# Replacements at a two-helix interface on a transcriptional regulator

## Starting design and its seat on the target

The target is a transcriptional regulator from Eubacteriales; the sequence shown may be one domain of it.

Target sequence: MLITREADYALRIMRALAGGEQRTAADICQQEQIPDQFVYKIAKKLEKAGFIKIVRGAEGGCRLAVDLRTVSVYDLMEALDTDRLVNACMQPGYRCNWQEAHIEPCGFHRRFEEIQERMDALLRSYSIDWLLYGRCL

The binder is a 78-residue minibinder.

Starting binder sequence: QSISEIIREIEEIEREIEELDEFIDELEEKLEESEDEDDQEELEELIDDAEEKVFLAQTRLVERKRRLPRLIRERFFQ

The two are predicted to dock like this:
């Protein structure tokens, strides 16, 4: 599933922060109906990707660190390490026993590479801002 | 729950966060000085655990701070 439960919660976190204000985990979870056991792990992944900032200290919380118009669905999936590969043979380091036995390039592999490229381009073409508001930029 | 109890809880949570922040700073210094990959990985996990505790404590702190104005109003303006 391309949009996992983790990705759905990540979108909800970013929606809660879209107004630009700093919010606590309690505020985010209350507003967006996120179970509290998931929120820190997902927020940390978003911070590692540079999409949000987790602020320490008694006056801390979370805030956006980017313009959501510049973050694509592809970028989100990459931040969450989501499996978007159309075929196992697209994985780095995959050893195909057919290809090891043949000199000519695998036609299936080539066509799946084209499919993967088009899917990735499609995912890159939609921003998180578009997901929230439907505005094409 | 009394007003003084909530104030005491707020102060306790603020101290907890300050202590965790100091602990994280110490761990980050050790991580910066470390040259062993296994030691670095262990330190990074400890930092992540402590950061999570700060994150959760911030939630508890805000909850207490929100109740205090309401309790003051109920106690003195009813």
């Amino acid at each position: 599933m391309l949009i996992t439960r983790e990705a759905d919660y990540a979108l909800r976190i970013m929606r809660a922060l879209a107004g630009g204000e700093q919010r606590t985990a309690a505020d985010i979870c209350q507003q967006e109906q996120i179970p509290d056991q998931f929120v820190y792990k997902i927020a940390k992944k978003l911070e590692k990707a540079g999409f949000i900032k987790i602020v320490r200290g008694a006056e801390g919380g979370c805030r956006l660190a980017v313009d959501l118009r510049t973050v694509s669905v592809y970028d989100l999936m990459e931040a969450l390490d989501t499996d978007r590969l159309v075929n196992a043979c697209m994985q780095p380091g995959y050893r195909c026993n057919w290809q090891e036995a043949h000199i000519e390039p695998c036609g299936f592999h080539r066509r799946f590479e084209e499919i993967q490229e088009r899917m990735d381009a499609l995912l890159r073409s939609y921003s998180i801002d578009w997901l929230l508001y439907g505005r094409c930029l | 729950q009394s007003i003084s109890e909530i104030i005491r809880e707020i102060e306790e949570i603020e101290r907890e966060i300050e202590e965790l922040d100091e602990f994280i700073d110490e761990l980050e210094e050790k991580l910066e000085e470390s040259e062993d990959e296994d030691d670095q990985e262990e330190l990074e996990e400890l930092i992540d655990d402590a950061e999570e505790k700060v994150f959760l404590a911030q939630t508890r702190l805000v909850e207490r701070k929100r109740r205090l104005p309401r309790l003051i109003r109920e106690r003195f303006f009813q």

Structures and outcomes alike are computed from predicted complexes; nothing here is measured.

The starting binder lays two helices on the target. On helix 1, I17 rests on target G57 and A58, while D21 and D25 form salt bridges with target R56, which I24 also covers. On helix 2, F55 fills a pocket lined by target A25, V39, Y40, I54 and C62. Around it, E51 pairs with target K44, E52 lies on target Y40, Q58 hydrogen-bonds to the backbone of target V55 and G57, and T59 and V62 touch target A26 and T24. K65 and R66 pair with target E59 and D27.

## D21->Q with E51->D

Against the parent sequence, D21->Q with E51->D is predicted to leave a poorer binder. In the parent, D21 on helix 1 bridges to target R56 and hydrogen-bonds to the backbone of G57, while E51 on helix 2 bridges to target K44. The variant's placement is too uncertain to read new contacts. Glutamine has no charge to offer R56, and aspartate is shorter than glutamate, so either salt bridge may suffer; the pair does not show which matters more. The parent sequence stays.

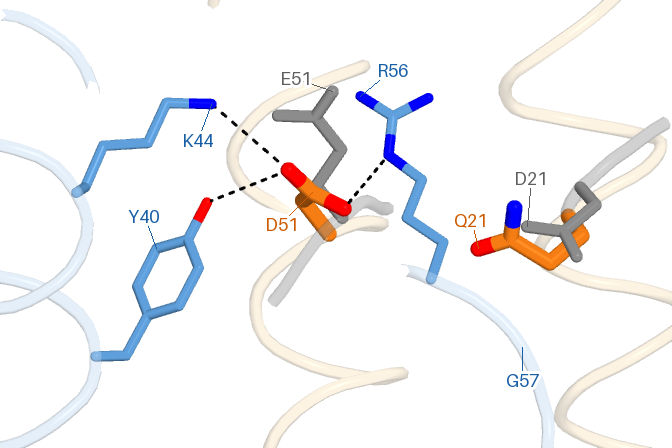
Close-up of D21->Q and E51->D near target Y40, K44, R56 and G57, with the old side chains gray, the new ones orange and the target's residues blue. Each close-up shows one of several predicted models, with close polar atoms joined by dashes; the description keeps to bonds found in a majority of the models.

## D21->A with F55->M

The modeled complex suggests that D21->A with F55->M, versus the parent sequence, loosens binding to the target. D21 again gives up its charge opposite target R56. F55, on helix 2, loses its aromatic ring where it packs on target A25, V39, Y40, I54 and C62. No dependable pose emerges for the variant, so its contacts stay unknown. A likely reason is that alanine cannot replace the salt bridge, though the methionine may share the blame. The parent sequence is kept.

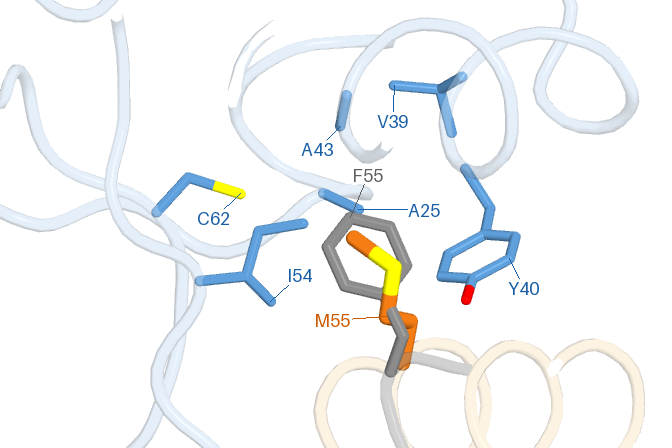
Close-up of F55->M beside target A25, V39, Y40, A43, I54 and C62.

## Q58->R with T59->G

The variant carrying Q58->R and T59->G binds the target worse, probably. Both positions are on helix 2. Q58 hydrogen-bonds to the backbone of target V55 and G57 and lies against G60; its neighbor T59 touches target A26. The model does not settle on a pose for the new side chains. Glycine has no side chain with which to cover A26, which may contribute, but the effect of the larger, charged arginine cannot be separated from it. The parent sequence remains the starting design.

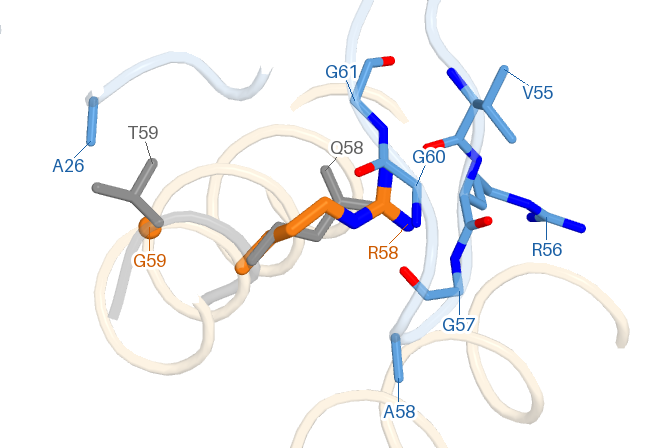
Close-up of Q58->R and T59->G, laid onto the earlier design's pose, near target A26, V55, R56, G57, A58, G60 and G61.

## V62->T with K65->R

Against the parent sequence, V62->T with K65->R is predicted to leave a better binder. Both residues sit toward the end of the helix 2 contact surface. T62 still packs on target T24, as V62 does, and R65 keeps the salt bridge that K65 makes with target E59. The replacements thus preserve the listed contacts, with a positive charge still facing E59. The contacts do not explain the gain, nor say which replacement brings it. Both are carried forward in the new parent sequence.

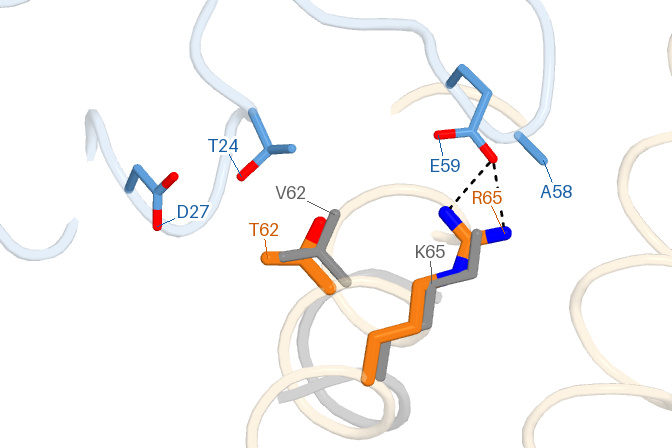
Close-up of V62->T and K65->R near target T24, D27, A58 and E59.

## I17->W with F55->W

The modeled complex suggests that I17->W with F55->W, versus the parent sequence, loosens binding to the target by a large margin. I17 on helix 1 packs on the small target residues G57 and A58; F55 on helix 2 occupies the pocket around target A25, V39, Y40, I54 and C62. The variant has no trustworthy pose. Tryptophan is larger than either original side chain, so crowding is a plausible cause at one site or both. The parent sequence stands.

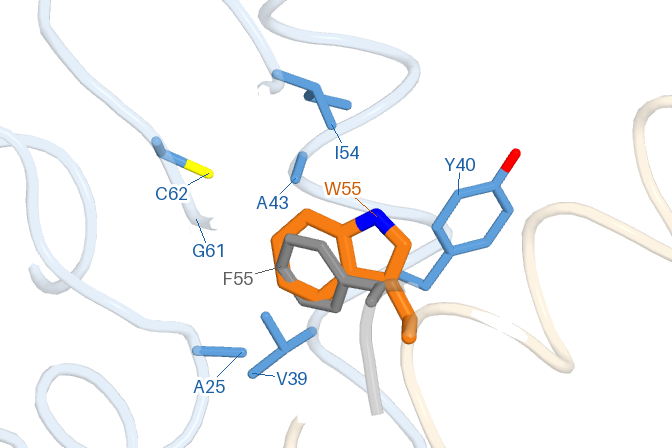
Close-up of F55->W beside target A25, V39, Y40, A43, I54, G61 and C62.

## Q58->L with T59->S

The Q58->L and T59->S variant binds the target worse, probably. Q58 still serves the backbone of target V55 and G57, and in this parent T59 both packs on target A26 and hydrogen-bonds to its backbone. Where the new side chains settle is unclear. Leucine cannot form the hydrogen bonds glutamine makes, which may explain part of the loss; serine keeps a hydroxyl but is smaller than threonine. Neither replacement is adopted.

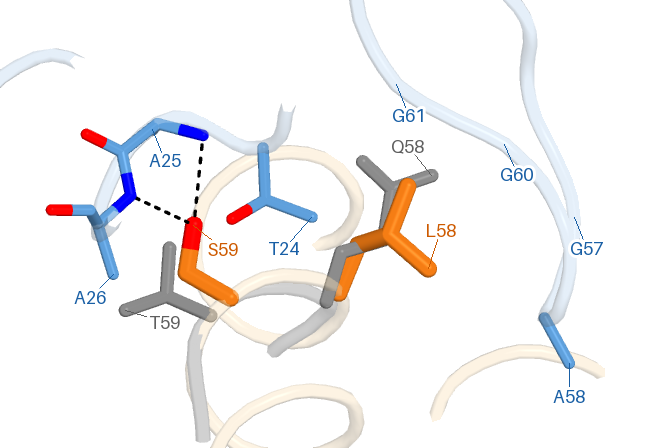
Close-up of Q58->L and T59->S near target T24, A25, A26, G57, A58, G60 and G61.

## E52->K with T59->M

Against the parent sequence, E52->K with T59->M is predicted to leave a much better binder. K52 on helix 2 still packs on target Y40, as E52 does. The contact at position 59 widens: T59 touches only target A26, whereas M59 packs on A25, A26, D36 and V39. The hydrogen bond from T59 is lost, as are one from D48 to target Y40 and the F55 contact with C62. The longer, more hydrophobic methionine probably helps by covering more surface, but the share owed to K52 is untested. Both join the parent sequence.

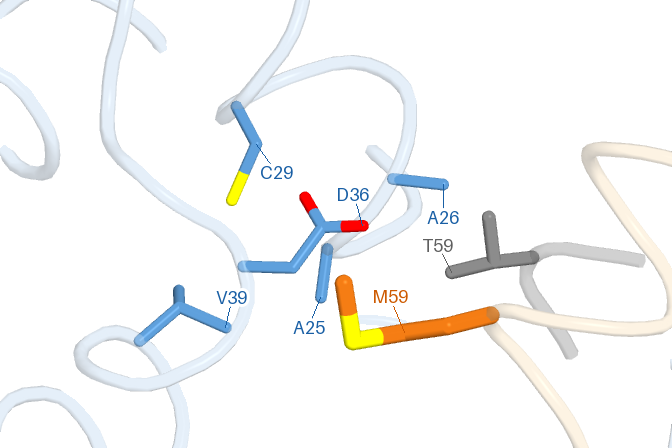
Close-up of T59->M beside target A25, A26, C29, D36 and V39.

## I24->V with E28->R

The modeled complex suggests that I24->V with E28->R, versus the parent sequence, does not clearly change binding to the target. Both residues are on helix 1, facing target R56. V24 still packs on R56, so this smaller hydrophobic side chain keeps the contact. E28 only grazes R56 in the parent, and R28 has no lasting contact. That modest change fits the flat outcome, although binder D21 and V54 also gain contacts with R56. The parent sequence is unchanged.

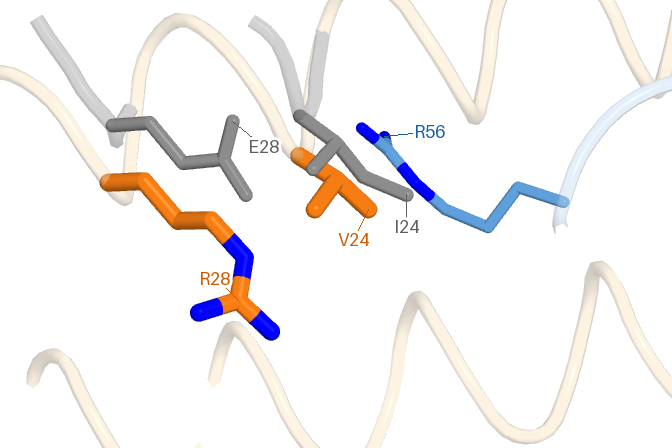
Close-up of I24->V and E28->R near target R56.

## E63->R with R66->N

The variant with E63->R and R66->N binds the target better, probably. On helix 2, E63 has no steady partner, while R63 packs on target A26 and forms a salt bridge with D36. R66 gives up more: its salt bridge with target D27 and its contacts with Q30 and the A26 backbone disappear, leaving N66 a hydrogen bond to D27. The opposite charges of R63 and D36 offer a likely reason for the gain, though the two replacements are not tested apart. Both enter the parent sequence.

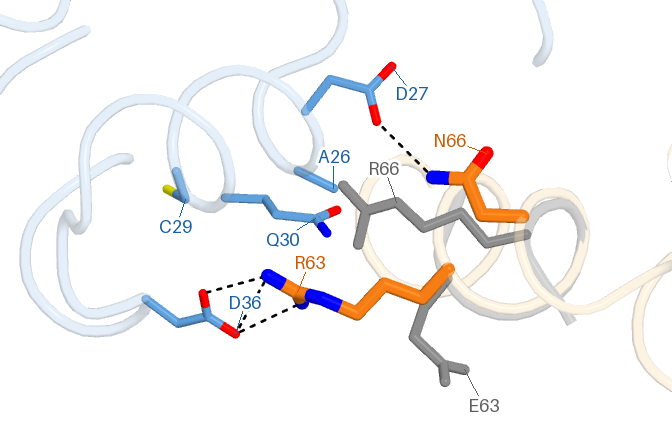
Close-up of E63->R and R66->N near target A26, D27, C29, Q30 and D36.

## E14->K with E33->Q

Against the parent sequence, E14->K with E33->Q is predicted to leave an essentially unchanged binder. E14 on helix 1 sits near target E59, two negative charges together. K14 removes that clash of charge but makes only fleeting contact with target A58 and E59. Position 33 has no steady target contact before or after. The lack of a firm new contact may be why the result is flat. The parent sequence is retained.

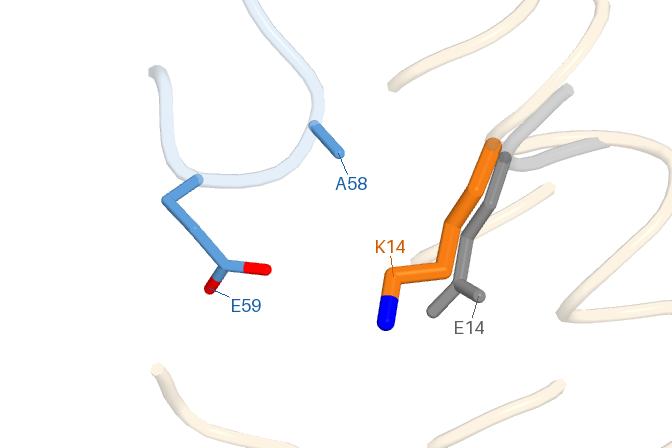
Close-up of E14->K near target A58 and E59.

## D25->N with K52->G

The modeled complex suggests that D25->N with K52->G, versus the parent sequence, loosens binding to the target. On helix 1, D25 has a salt bridge with target R56; N25 keeps only a hydrogen bond. On helix 2, K52 packs on target Y40, and G52 retains just a hydrogen bond from its own backbone. E51 gains a salt bridge with R56, yet Q58 loses its bond to the G57 backbone. Losing the charge at 25 and the side chain at 52 could each contribute. The parent sequence stays.

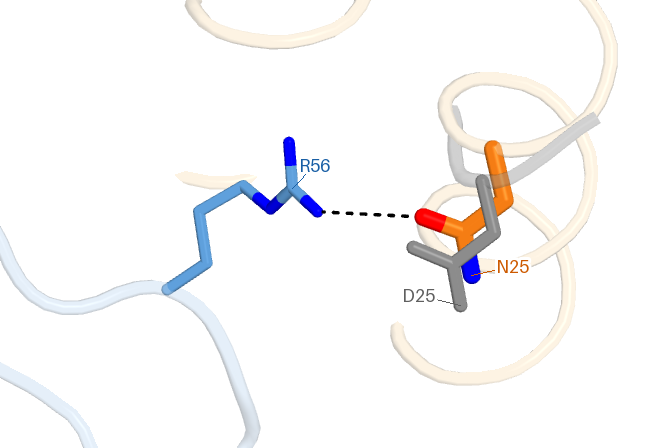
Close-up of D25->N near target R56.

## I17->E with I24->W

The I17->E and I24->W variant binds the target much worse, probably. Both positions are on helix 1. E17 still touches target G57 and A58 and even gains a hydrogen bond to the A58 backbone; W24 still packs on target R56. Elsewhere, the salt bridge from E28 to R56 is lost. A charged side chain suits the packing role of I17 poorly, which may matter, but the retained contacts do not account for so large a drop. Neither replacement is kept.

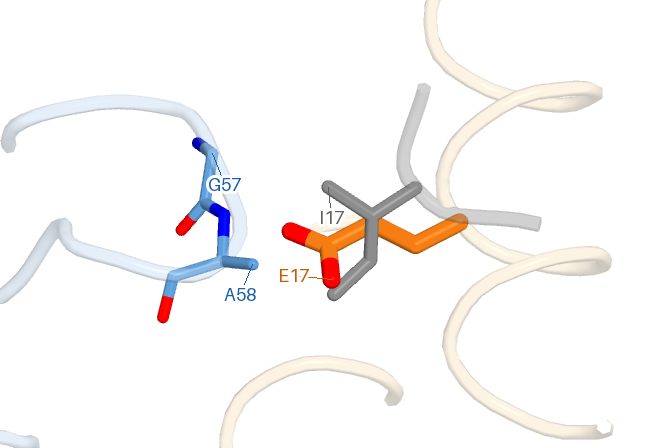
Close-up of I17->E near target G57 and A58.

## E51->N with R65->P

Against the parent sequence, E51->N with R65->P is predicted to leave a far poorer binder. E51 has a salt bridge with target K44; N51 merely brushes target Y40 and R56. R65 bridges to target E59 and hydrogen-bonds to the A58 backbone, and P65 holds neither. Both replacements remove a charge that has an opposite partner on the target, a probable cause, though their shares are unresolved. The parent sequence is retained.

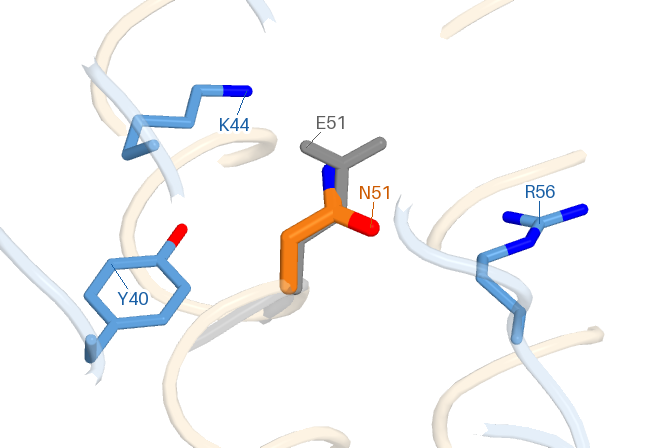
Close-up of E51->N near target Y40, K44 and R56.

## K52->E with R65->P

The modeled complex suggests that K52->E with R65->P, versus the parent sequence, greatly loosens binding to the target. E52 still packs on target Y40, as K52 does. P65 again loses the contacts with target E59 and A58, and N66 loses its hydrogen bond to D27. The missing positive charge at 65 is the clearer suspect, but the reversed charge at 52 cannot be excluded. The parent sequence is unaltered.

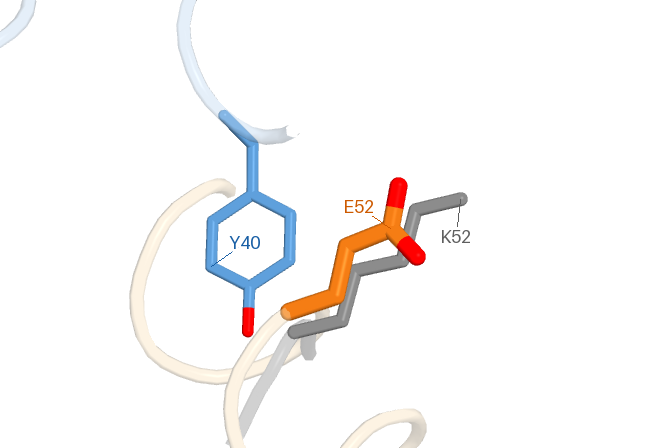
Close-up of K52->E near target Y40.

## I24->H with Q58->R

The variant with I24->H and Q58->R binds the target much worse, probably. H24 packs on target R56 and adds a hydrogen bond to it. Q58 hydrogen-bonds to the backbone of target G57, A58 and G60; R58 keeps the last two but not G57. The salt bridge from E28 to R56 also goes. Polar histidine may suit this packing site less well than isoleucine, yet the contacts only partly explain the large loss. The parent sequence holds.

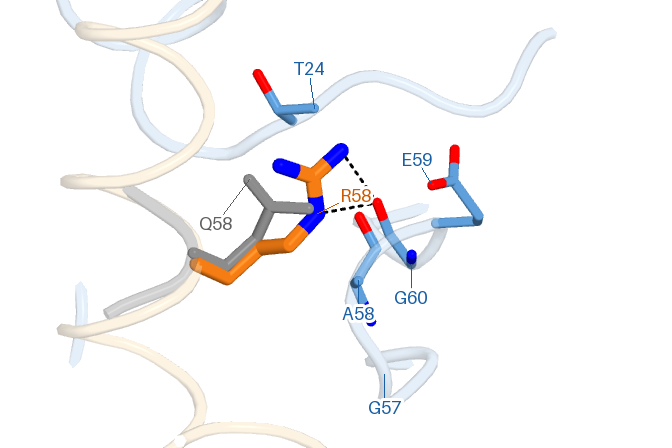
Close-up of Q58->R near target T24, G57, A58, E59 and G60.

## I24->M with R65->E

Against the parent sequence, I24->M with R65->E is predicted to leave a poorer binder. M24 still packs on target R56. E65, however, has no steady contact, where R65 bridges to target E59 and bonds to the A58 backbone. Placing a negative charge opposite E59 is a likely reason, although M24 is not tested alone. The parent sequence remains the one carrying the E63->R and R66->N replacements.

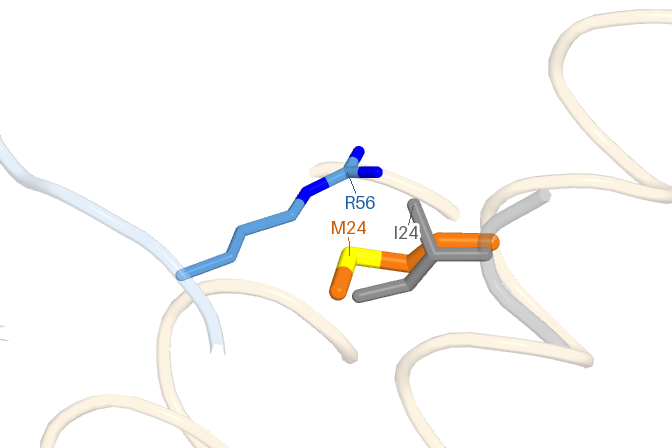
Close-up of I24->M near target R56.

## Overall best design

The best design combines V62->T, K65->R, E52->K, T59->M, E63->R and R66->N, and is predicted to bind far better than the starting binder.

Best binder sequence: QSISEIIREIEEIEREIEELDEFIDELEEKLEESEDEDDQEELEELIDDAEKKVFLAQMRLTRRRNRLPRLIRERFFQ

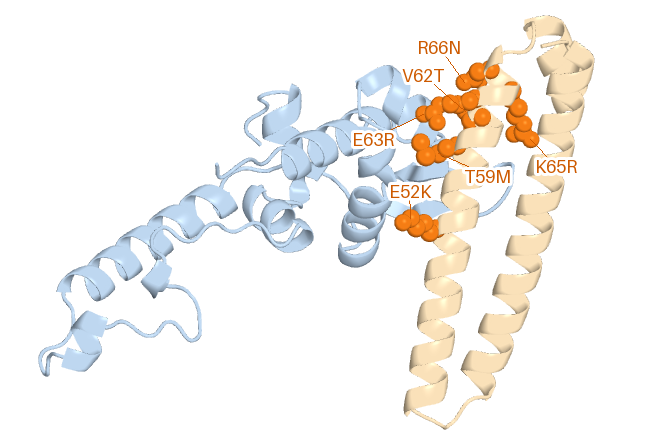
The whole final complex, with the target pale blue, the binder pale orange and the side chains that differ from the start shown as orange spheres.

## What this target wants from a binder

The predictions favor a hydrophobic core on helix 2, ringed by charges that match the target's. Position 55 favors phenylalanine in the pocket around target A25, V39, Y40 and I54; methionine and tryptophan both appear in poorer variants. Position 59 favors methionine over target A25, A26, D36 and V39, while glycine and serine fare worse in company with changes at 58. Glutamine at 58 is worth keeping for the backbone of target G57, A58 and G60, since leucine and arginine occur only in weaker predictions.

On helix 1, position 17 favors isoleucine against target G57 and A58, rather than bulky tryptophan or charged glutamate. Position 24 tolerates valine, while tryptophan, histidine and methionine appear only in losing pairs. Acidic residues at 21 and 25 suit target R56, and glutamate at 51 suits target K44.

Arginine is favored at 65 opposite target E59, where proline and glutamate accompany losses, and at 63 opposite target D36. Lysine at 52 sits well on target Y40. Because every step pairs two replacements, these preferences are inferences from patterns, not isolated effects. The main things to avoid are removing or reversing a matched charge, and crowding or shrinking the side chains that pack.